Researcher: The target is an abasic site processing protein from Jeotgalibacillus, paired here with a 93-residue helical minibinder.

Target sequence: MCGRFSLVEAMHDLQAYYQFEMRDDFLYTPNRNLAPSQSAAAVVELNGKRYPASFRWGLIPPFAKDQKIGFKTFNARSETVSEKPSFKKAFESKRCLIPATSFYEWKKSGKEKQPFEIKRRDGDPITFAGLWESWRSGDELVRSCTILTTEPNDLMADIHNRMPVILERTDFDTWLNPDAESSSLHQLLKPCAGDLLTAEPISRERFKKSAGS

Starting binder: NEEDEEENEKTLDELLDVIYKLMKDDKKFEEFAKIVMEEIKKQELDWLLDEFEASLKQGPEVVAIMFAFFAFDDDVIEVIKSLLKNKEVKKLL

Predicted structure:
């Protein structure tokens, strides 16, 4: 599962990489330890143009009676995404890009877990394939997202049995296109090449200092 | 396997229901957090204690998410099962 990531890129570098339109009402704060329930930066497409967006991480489908389901919906499995009620409609029409500088995974080692930091080898930001939704209860409006997961590539298989779906820039137009064919979308839901990524062991202390920021 | 995953998800859902009820009362959630800390220490899961303490500082929603994120781990599932059987937790409900 992908349940922790960093985004510490400068806003200008994100704009250049994703080529989105600037928005005066978009607030961005770098975060070394972004967890579910926090706001994730995302890129959406409207009328052929890209825009930055902020989504609560933990997707709340529009039919939910309350926000409790959001505790579990920070990931969506690609193998069932088009069938699960929570994700089906978002997969059809509410796709987004979720940038990250790095993400974290924990490898089991006996009764211990070793955290790893995973980055792109080339220094570009990681781009997760995401879905988003709008949920309304009375006057409350919550916009939320999930990150798609898939089987691990060879690098990640030594760490965990799942990995996020990672898109390259050549995939962005297809993933964001509201008219994309289902078969074209599903072709993107595979693990990225293992040599795209590096993984380094890190100390659990990394997360103690970041709690609360 | 898929049977274990379904049983673990049901176990997780029961704990998430408990947390959701308890998070509405700060005093009850504080008592729950002490019970969770004691159980994690009893099972000698130092890494989970670190994650729980970090999550607790951010709030009860983050605690719920921490359990959901790690529920694939058999040691975490055993903590959850122990909490669901815990008499002091039941008294809080």
């Amino acid at each position: 599962m992908c349940g922790r990531f960093s985004l510490v890129e400068a806003m200008h570098d994100l704009q250049a990489y994703y080529q989105f339109e600037m928005r005066d009402d978009f607030l961005y704060t770098p975060n070394r330890n972004l967890a579910p329930s926090q706001s994730a930066a995302a890129v959406v497409e409207l009328n052929g143009k890209r825009y930055p967006a902020s989504f609560r991480w933990g997707l709340i489908p529009p039919f939910a009676k309350d926000q409790k389901i959001g505790f579990k919906t920070f990931n969506a499995r690609s193998e069932t995404v088009s069938e699960k009620p929570s994700f089906k409609k978002a997969f059809e029409s509410k796709r987004c890009l979720i940038p990250a500088t790095s993400f974290y995974e924990w490898k089991k080692s006996g009764k211990e877990k070793q955290p790893f930091e995973i980055k792109r080898r080339d220094g570009d930001p990681i781009t997760f394939a995401g879905l988003w939704e709008s949920w309304r209860s009375g006057d409350e409006l919550v916009r939320s997202c999930t990150i798609l997961t898939t089987e691990p590539n060879d690098l990640m298989a030594d760490i965990h049995n799942r990995m996020p779906v990672i898109l390259e820039r050549t995939d962005f137009d297809t993933w964001l296109n509201p008219d994309a064919e289902s078969s074209s979308l599903h072709q993107l839901l595979k693990p990225c090449a293992g040599d795209l990524l590096t993984a380094e062991p890190i100390s659990r202390e990394r997360f103690k200092k970041s709690a609360g920021s | 396997n898929e049977e274990d995953e379904e049983e673990n998800e049901k176990t997780l859902d029961e704990l998430l229901d408990v947390i959701y009820k308890l998070m509405k009362d700060d005093k009850k959630f504080e008592e729950f957090a002490k019970i969770v800390m004691e159980e994690i220490k009893k099972q000698e899961l130092d890494w989970l204690l670190d994650e729980f303490e970090a999550s607790l500082k951010q709030g009860p929603e983050v605690v719920a998410i921490m359990f959901a994120f790690f529920a694939f781990d058999d040691d975490v599932i055993e903590v959850i099962k122990s909490l669901l059987k815990n008499k002091e937790v039941k008294k809080l409900l």

What is the binding site like?

Modeller: It combines aromatic surfaces with many positive charges. On one side, the target's Phe71 and Phe74 lie near Pro36, Lys68 and Lys72. The site continues past its N-terminal residues and Trp106 to Lys108, Lys113, Arg204 and Lys208. All structures and binding effects here are computed, with no experimental test.

Researcher: Binder Ala68, in helix 4, rests against target Lys72 and Phe74. What does Ala68Ser do?

Modeller: It is predicted to be neutral, so the starting design remains the parent, the best design so far. Serine keeps Phe74 and exchanges the Lys72 contact for a hydrogen bond to the backbone of target Phe71, perhaps an even trade.

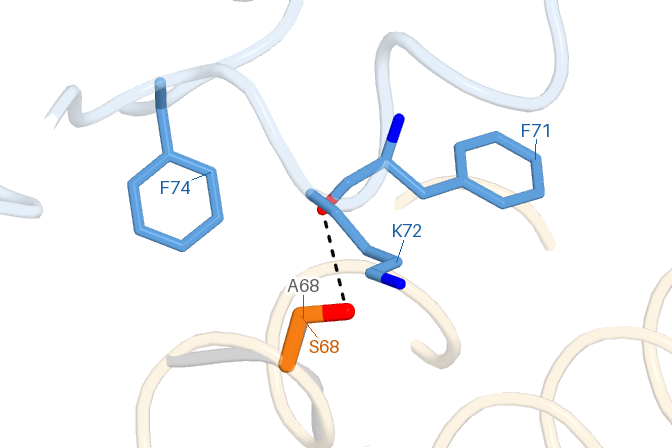
Ala68Ser, with the old side chain in gray, the new one in orange, and target Phe71, Lys72 and Phe74 in blue. Here and below, any dashes link polar atoms that lie close in one sampled model; the text follows the consensus of the predictions, so the two can differ.

Researcher: Leu45, in the binder loop before helix 3, leans on target Lys111. How does Leu45Ala fare?

Modeller: The calculation disfavors it, and leucine stays. The variant cannot be placed reliably on the target, so its contacts are unknown. Leucine's bulk may support the loop as well as meeting Lys111.

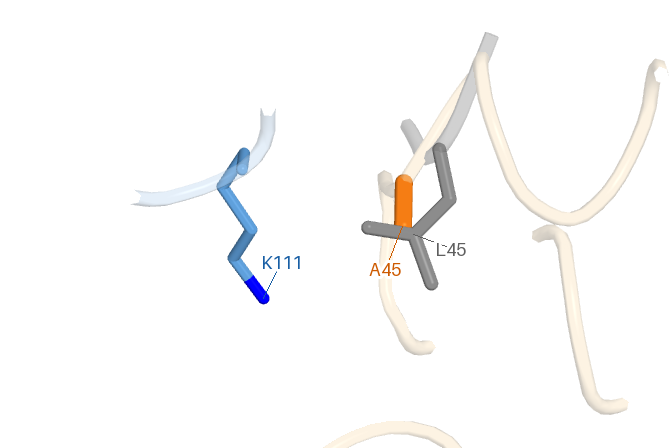
Leu45Ala beside target Lys111.

Researcher: Ala64 in binder helix 4 touches target Phe71. What about Ala64Gly?

Modeller: Little change in binding is expected, and alanine is kept. Glycine only grazes Phe71, and binder Met23 loses that ring, while binder Tyr20 reaches target Asp66. The methyl group seems to contribute little.

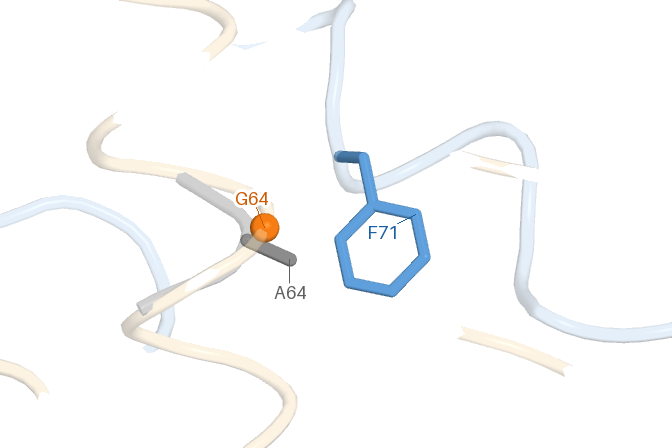
Ala64Gly next to target Phe71.

Researcher: Trp47 in binder helix 3 hydrogen-bonds to the backbone of target Lys111 and lies against Glu112, Lys113 and Arg204. What happens with Trp47Tyr?

Modeller: The calculation rates it level with the parent, which stands. Tyrosine retains Lys113 and Arg204 but gives up Glu112 and the hydrogen bond, suggesting that neither is essential.

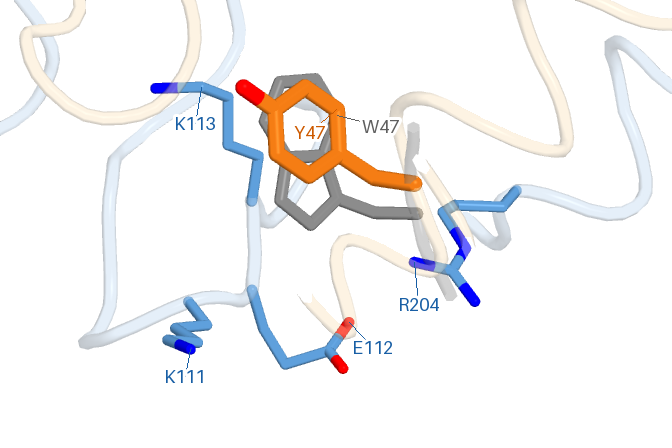
Trp47Tyr among target Lys111, Glu112, Lys113 and Arg204.

Researcher: Asp75 in binder helix 5 forms a salt bridge with target Lys108. And Asp75Lys?

Modeller: It is predicted to be neutral and is not adopted. The lysine finds no stable partner, and binder Gln43 and Leu45 lose target Lys111. Binder Asp46 also ceases to sit near the like charge of target Glu112, which might offset those losses.

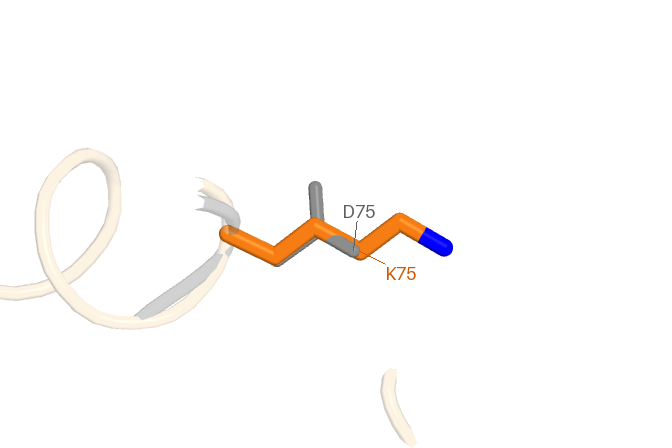
Asp75Lys, with the old binder laid onto the new pose.

Researcher: Phe69 in binder helix 4 contacts target Met1, Cys2, Gly3, Phe74 and Trp106. What does Phe69Gln do?

Modeller: It is predicted to boost binding greatly, and this variant becomes the parent. Glutamine keeps only the Gly3 contact. Elsewhere, binder Tyr20 meets target Asp66, and binder Asp73 settles against target Lys108. The contacts alone do not explain so large a gain. Possibly the ring crowds the target's polar N-terminus, where a slimmer, polar side chain fits more easily.

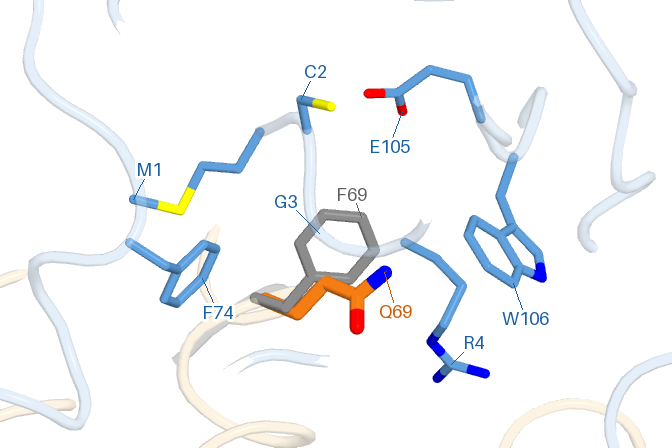
Phe69Gln with target Met1, Cys2, Gly3, Phe74 and Trp106.

Researcher: Tyr20 in binder helix 1 now touches target Asp66, Lys68 and Phe71, while Ala54 in helix 3 just brushes target Phe207. How does Tyr20Trp/Ala54Val compare?

Modeller: The pair is expected to enhance affinity, and both are carried forward. Tryptophan keeps the same partners, while valine nestles against target Phe207, Lys208 and Ala211. Binder Glu51 gains a hydrogen bond to target Trp106, and binder Glu53 a salt bridge to Lys208, though some packing elsewhere is lost. Both larger side chains may fill space better, but their effects cannot be separated.

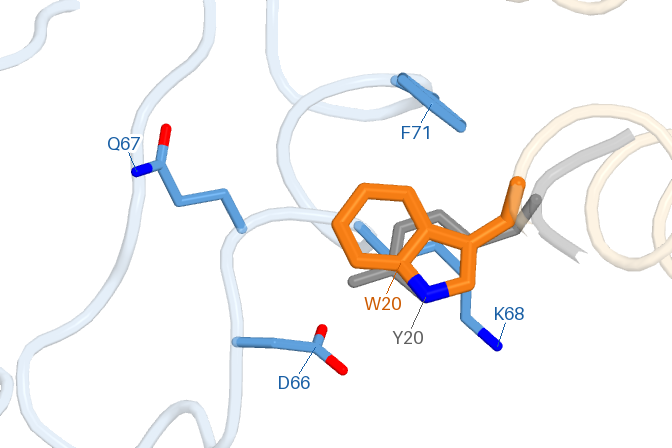
Tyr20Trp with target Asp66, Gln67, Lys68 and Phe71.

Researcher: Ile65 in binder helix 4 sits against target Pro36, Phe71 and Phe74. What about Ile65Pro?

Modeller: The calculation favors it, so proline joins the parent. It touches the same residues, while binder Glu61 gains a backbone hydrogen bond to target Ser37 and binder Ala68 meets Phe74. A few other contacts lapse, including binder Leu16 with Phe71. A more compact residue may let this part of the helix seat better.

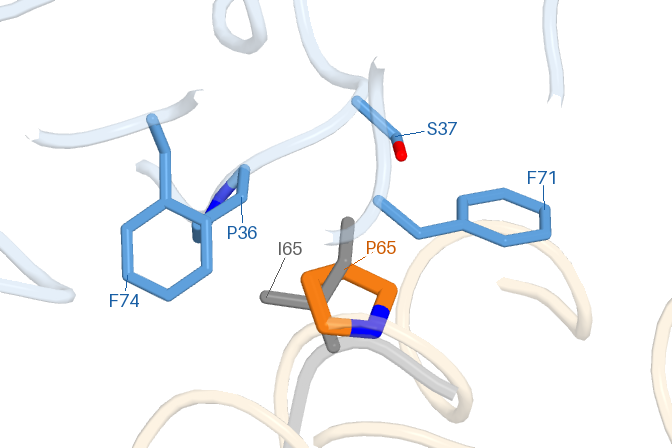
Ile65Pro against target Pro36, Ser37, Phe71 and Phe74.

Researcher: Binder Phe72, in the loop after helix 4, rests on target His160. What follows from Phe72Asp?

Modeller: Predicted binding hardly moves, and phenylalanine stays. Aspartate makes only glancing contact with His160, so the aromatic packing probably adds little.

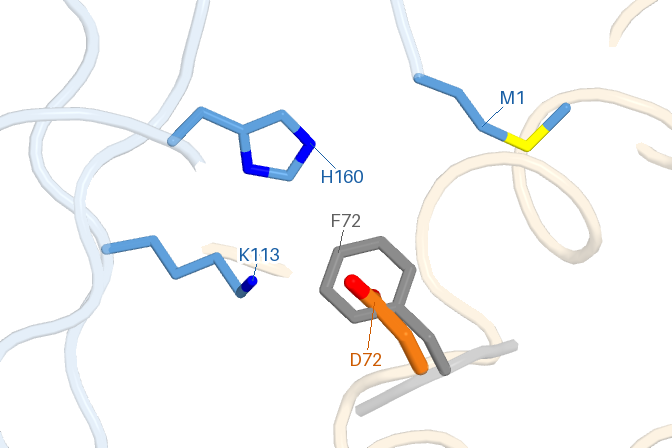
Phe72Asp near target Met1, Lys113 and His160.

Researcher: Glu2 in binder helix 1 has no lasting contact with the target. And Glu2Asp?

Modeller: It is expected neither to help nor to hurt, leaving the parent unchanged. Aspartate has no steady partner either and preserves the charge, which likely explains the result.

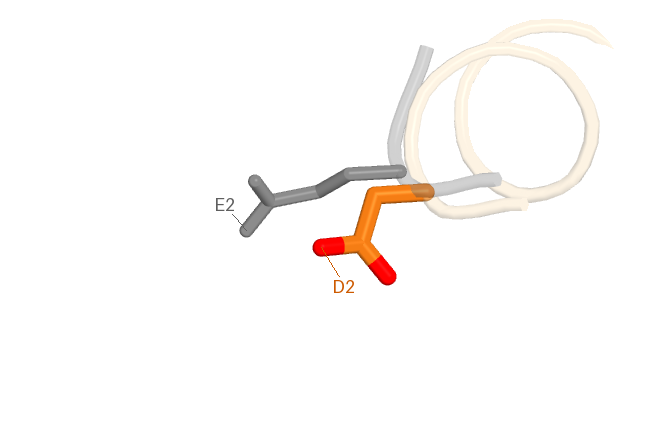
Glu2Asp in the binder, with no target residue close enough to draw.

Researcher: Gln43 in binder helix 2 makes a backbone hydrogen bond to target Lys111. How does Gln43Glu do?

Modeller: The prediction is neutral, so glutamine remains. The bond persists, presumably because a main-chain interaction depends little on the side chain. Binder Trp47 gains contact with target Trp106, while binder Asp75 loses its salt bridge.

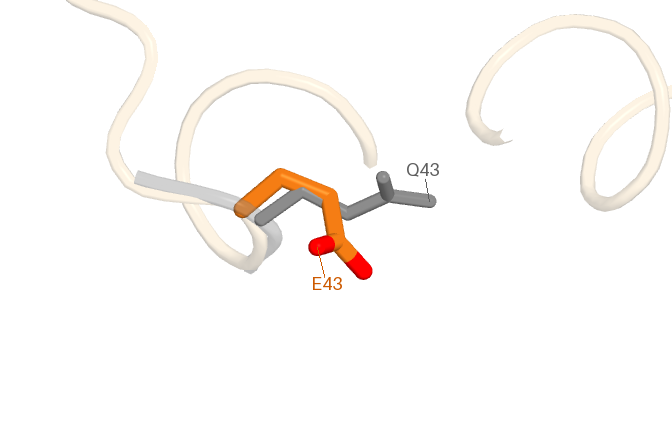
A close-up of Gln43Glu in the binder.

Researcher: Binder Trp47 bonds to the backbone of target Lys111 and touches Glu112 and Lys113, and binder Ala68 touches target Phe74. What does Trp47Asp/Ala68Phe do?

Modeller: Together they leave expected affinity about the same, and neither is kept. Aspartate hydrogen-bonds to the backbone of target Lys113 and pairs with Arg204, while phenylalanine covers target Lys72 and Phe74. Salt bridges from binder Glu9 to Lys72 and from binder Glu51 to target Arg4 disappear. Gains and losses may cancel, and one mutation could mask the other.

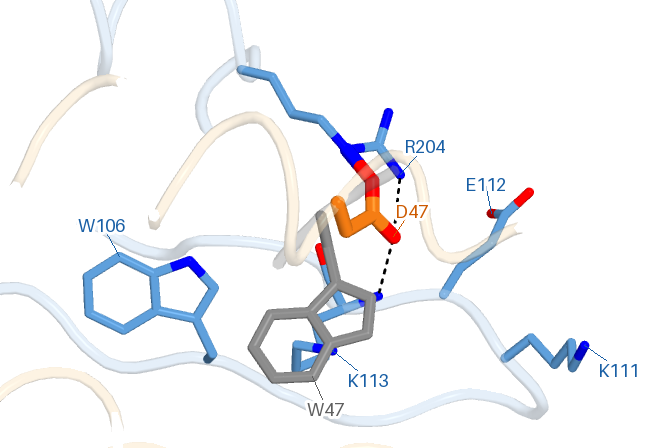
Trp47Asp with target Trp106, Lys111, Glu112, Lys113 and Arg204.

Researcher: Leu16 in binder helix 1 lies along target Lys72. What about Leu16Thr?

Modeller: The calculation shows no clear preference, and leucine is retained. Threonine touches target Lys68 and Phe71 instead, apparently a comparable arrangement.

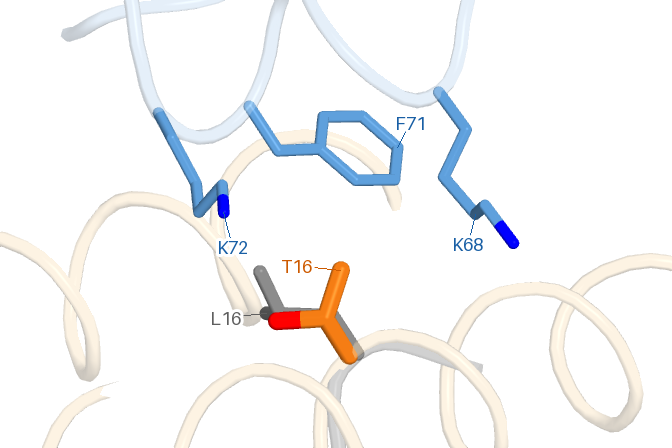
Leu16Thr beside target Lys68, Phe71 and Lys72.

Researcher: Asp46 in binder helix 3 sits near the negative charge of target Glu112, and binder Pro65 meets target Pro36, Phe71 and Phe74. How does Asp46Asn/Pro65Thr fare?

Modeller: This pair is predicted to be neutral, so the parent holds. Asparagine removes the like-charge pairing and makes a backbone hydrogen bond to Glu112. Threonine keeps proline's partners, but binder Glu61 loses its bond to target Ser37. Either threonine is small enough to serve, or a gain at one position hides a loss at the other.

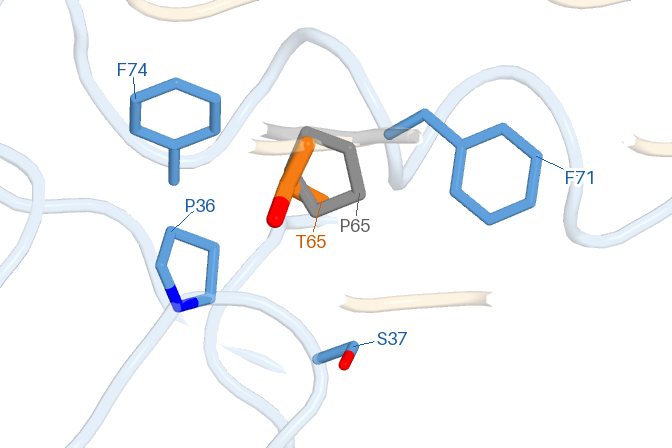
Pro65Thr with target Pro36, Ser37, Phe71 and Phe74.

Researcher: Glu51 in binder helix 3 forms a salt bridge with target Arg4, hydrogen-bonds to Trp106, and lies against that ring and Phe207. What happens with Glu51Lys?

Modeller: No real change in affinity is expected, and glutamate stays. Lysine still touches both rings but puts a positive charge near Arg4, and binder Val54 regains Phe207. The contacts do not readily explain this tolerance, though packing may matter more here than charge.

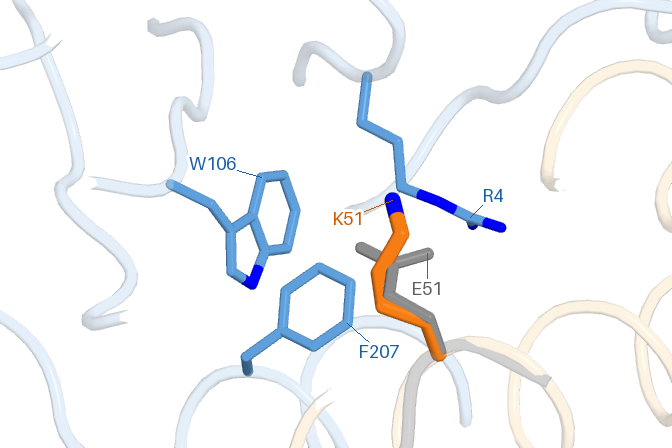
Glu51Lys among target Arg4, Trp106 and Phe207.

Researcher: With binder Pro65 against target Pro36, Phe71 and Phe74, what does Pro65Arg do?

Modeller: It is predicted to diminish binding, so proline is kept. Arginine retains those partners, adds target Ser37, and hydrogen-bonds to the backbones of target Trp57 and Gly70. However, binder Glu61 loses its bond to Ser37, and binder Glu51 its packing against target Trp106 and Phe207. The long side chain may disturb how the binder sits, consistent with proline also outranking the bulkier isoleucine.

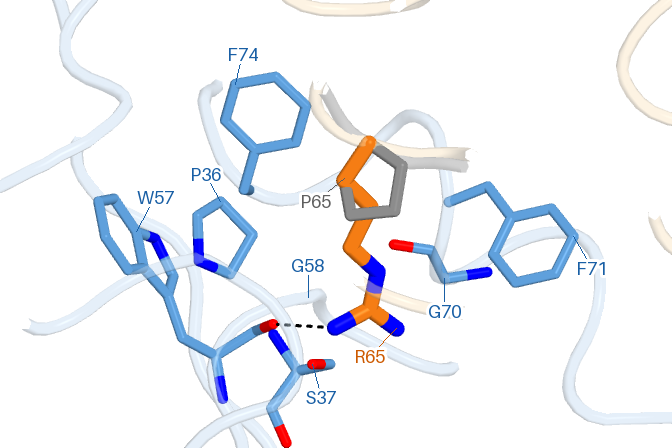
Pro65Arg with target Pro36, Ser37, Trp57, Gly70, Phe71 and Phe74.

Researcher: Binder Asp75 pairs with target Lys108. What about Asp75Glu?

Modeller: It comes out neutral in the calculation and is not taken up. Glutamate keeps the salt bridge, while binder Asp73 loses its own to Lys108. Since lysine is tolerated too, position 75 seems to matter little.

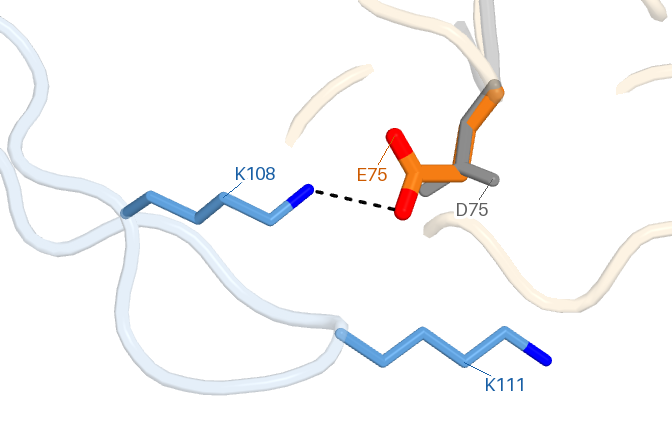
Asp75Glu near target Lys108 and Lys111.

Researcher: Which design is best overall?

Modeller: The one carrying Tyr20Trp/Ala54Val/Ile65Pro/Phe69Gln. The calculation favors it strongly over the start, and its interface is modelled with confidence.

Its sequence is: NEEDEEENEKTLDELLDVIWKLMKDDKKFEEFAKIVMEEIKKQELDWLLDEFEVSLKQGPEVVAPMFAQFAFDDDVIEVIKSLLKNKEVKKLL

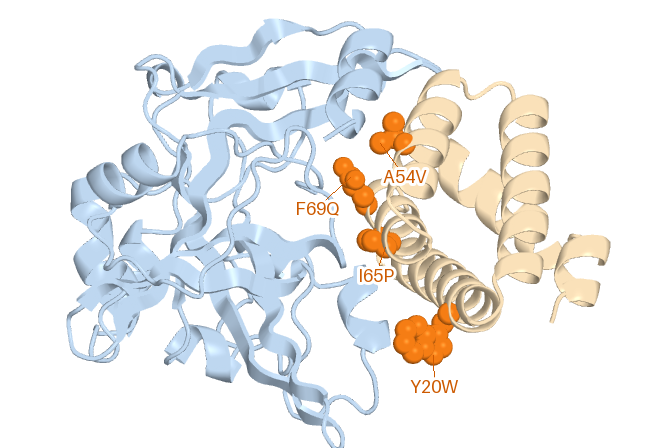
The whole final complex, with the target in pale blue, the binder in pale orange, and side chains that differ from the start as orange spheres.

Researcher: So what does this target want from a binder?

Modeller: The clearest predicted preferences lie in binder helix 4: glutamine over phenylalanine at 69, facing the target's N-terminus, and a compact residue at 65, with proline the best supported, against target Pro36, Phe71 and Phe74. The predictions also favor binder Trp20 and Val54 as a pair, the first beside target Lys68 and Phe71, the second against Lys208 and Ala211, and they favor keeping binder Leu45 on target Lys111.

Around these, acidic binder residues meet the target's positive charges: Glu9 and Asp13 with Lys72, Asp17 with Lys68, Asp50 with Arg204 and Lys208, and Asp73 with Lys108 and Lys113. No variant mutates those residues, and charge reversals at binder positions 51 and 75 are predicted to be neutral, so a modelled salt bridge need not be essential.

The predictions argue against trimming binder Leu45 to alanine, placing arginine at 65 or keeping phenylalanine at 69. Those last two touch more of the target than the favored residues do, which suggests that suitable size and polarity matter more here than added contacts.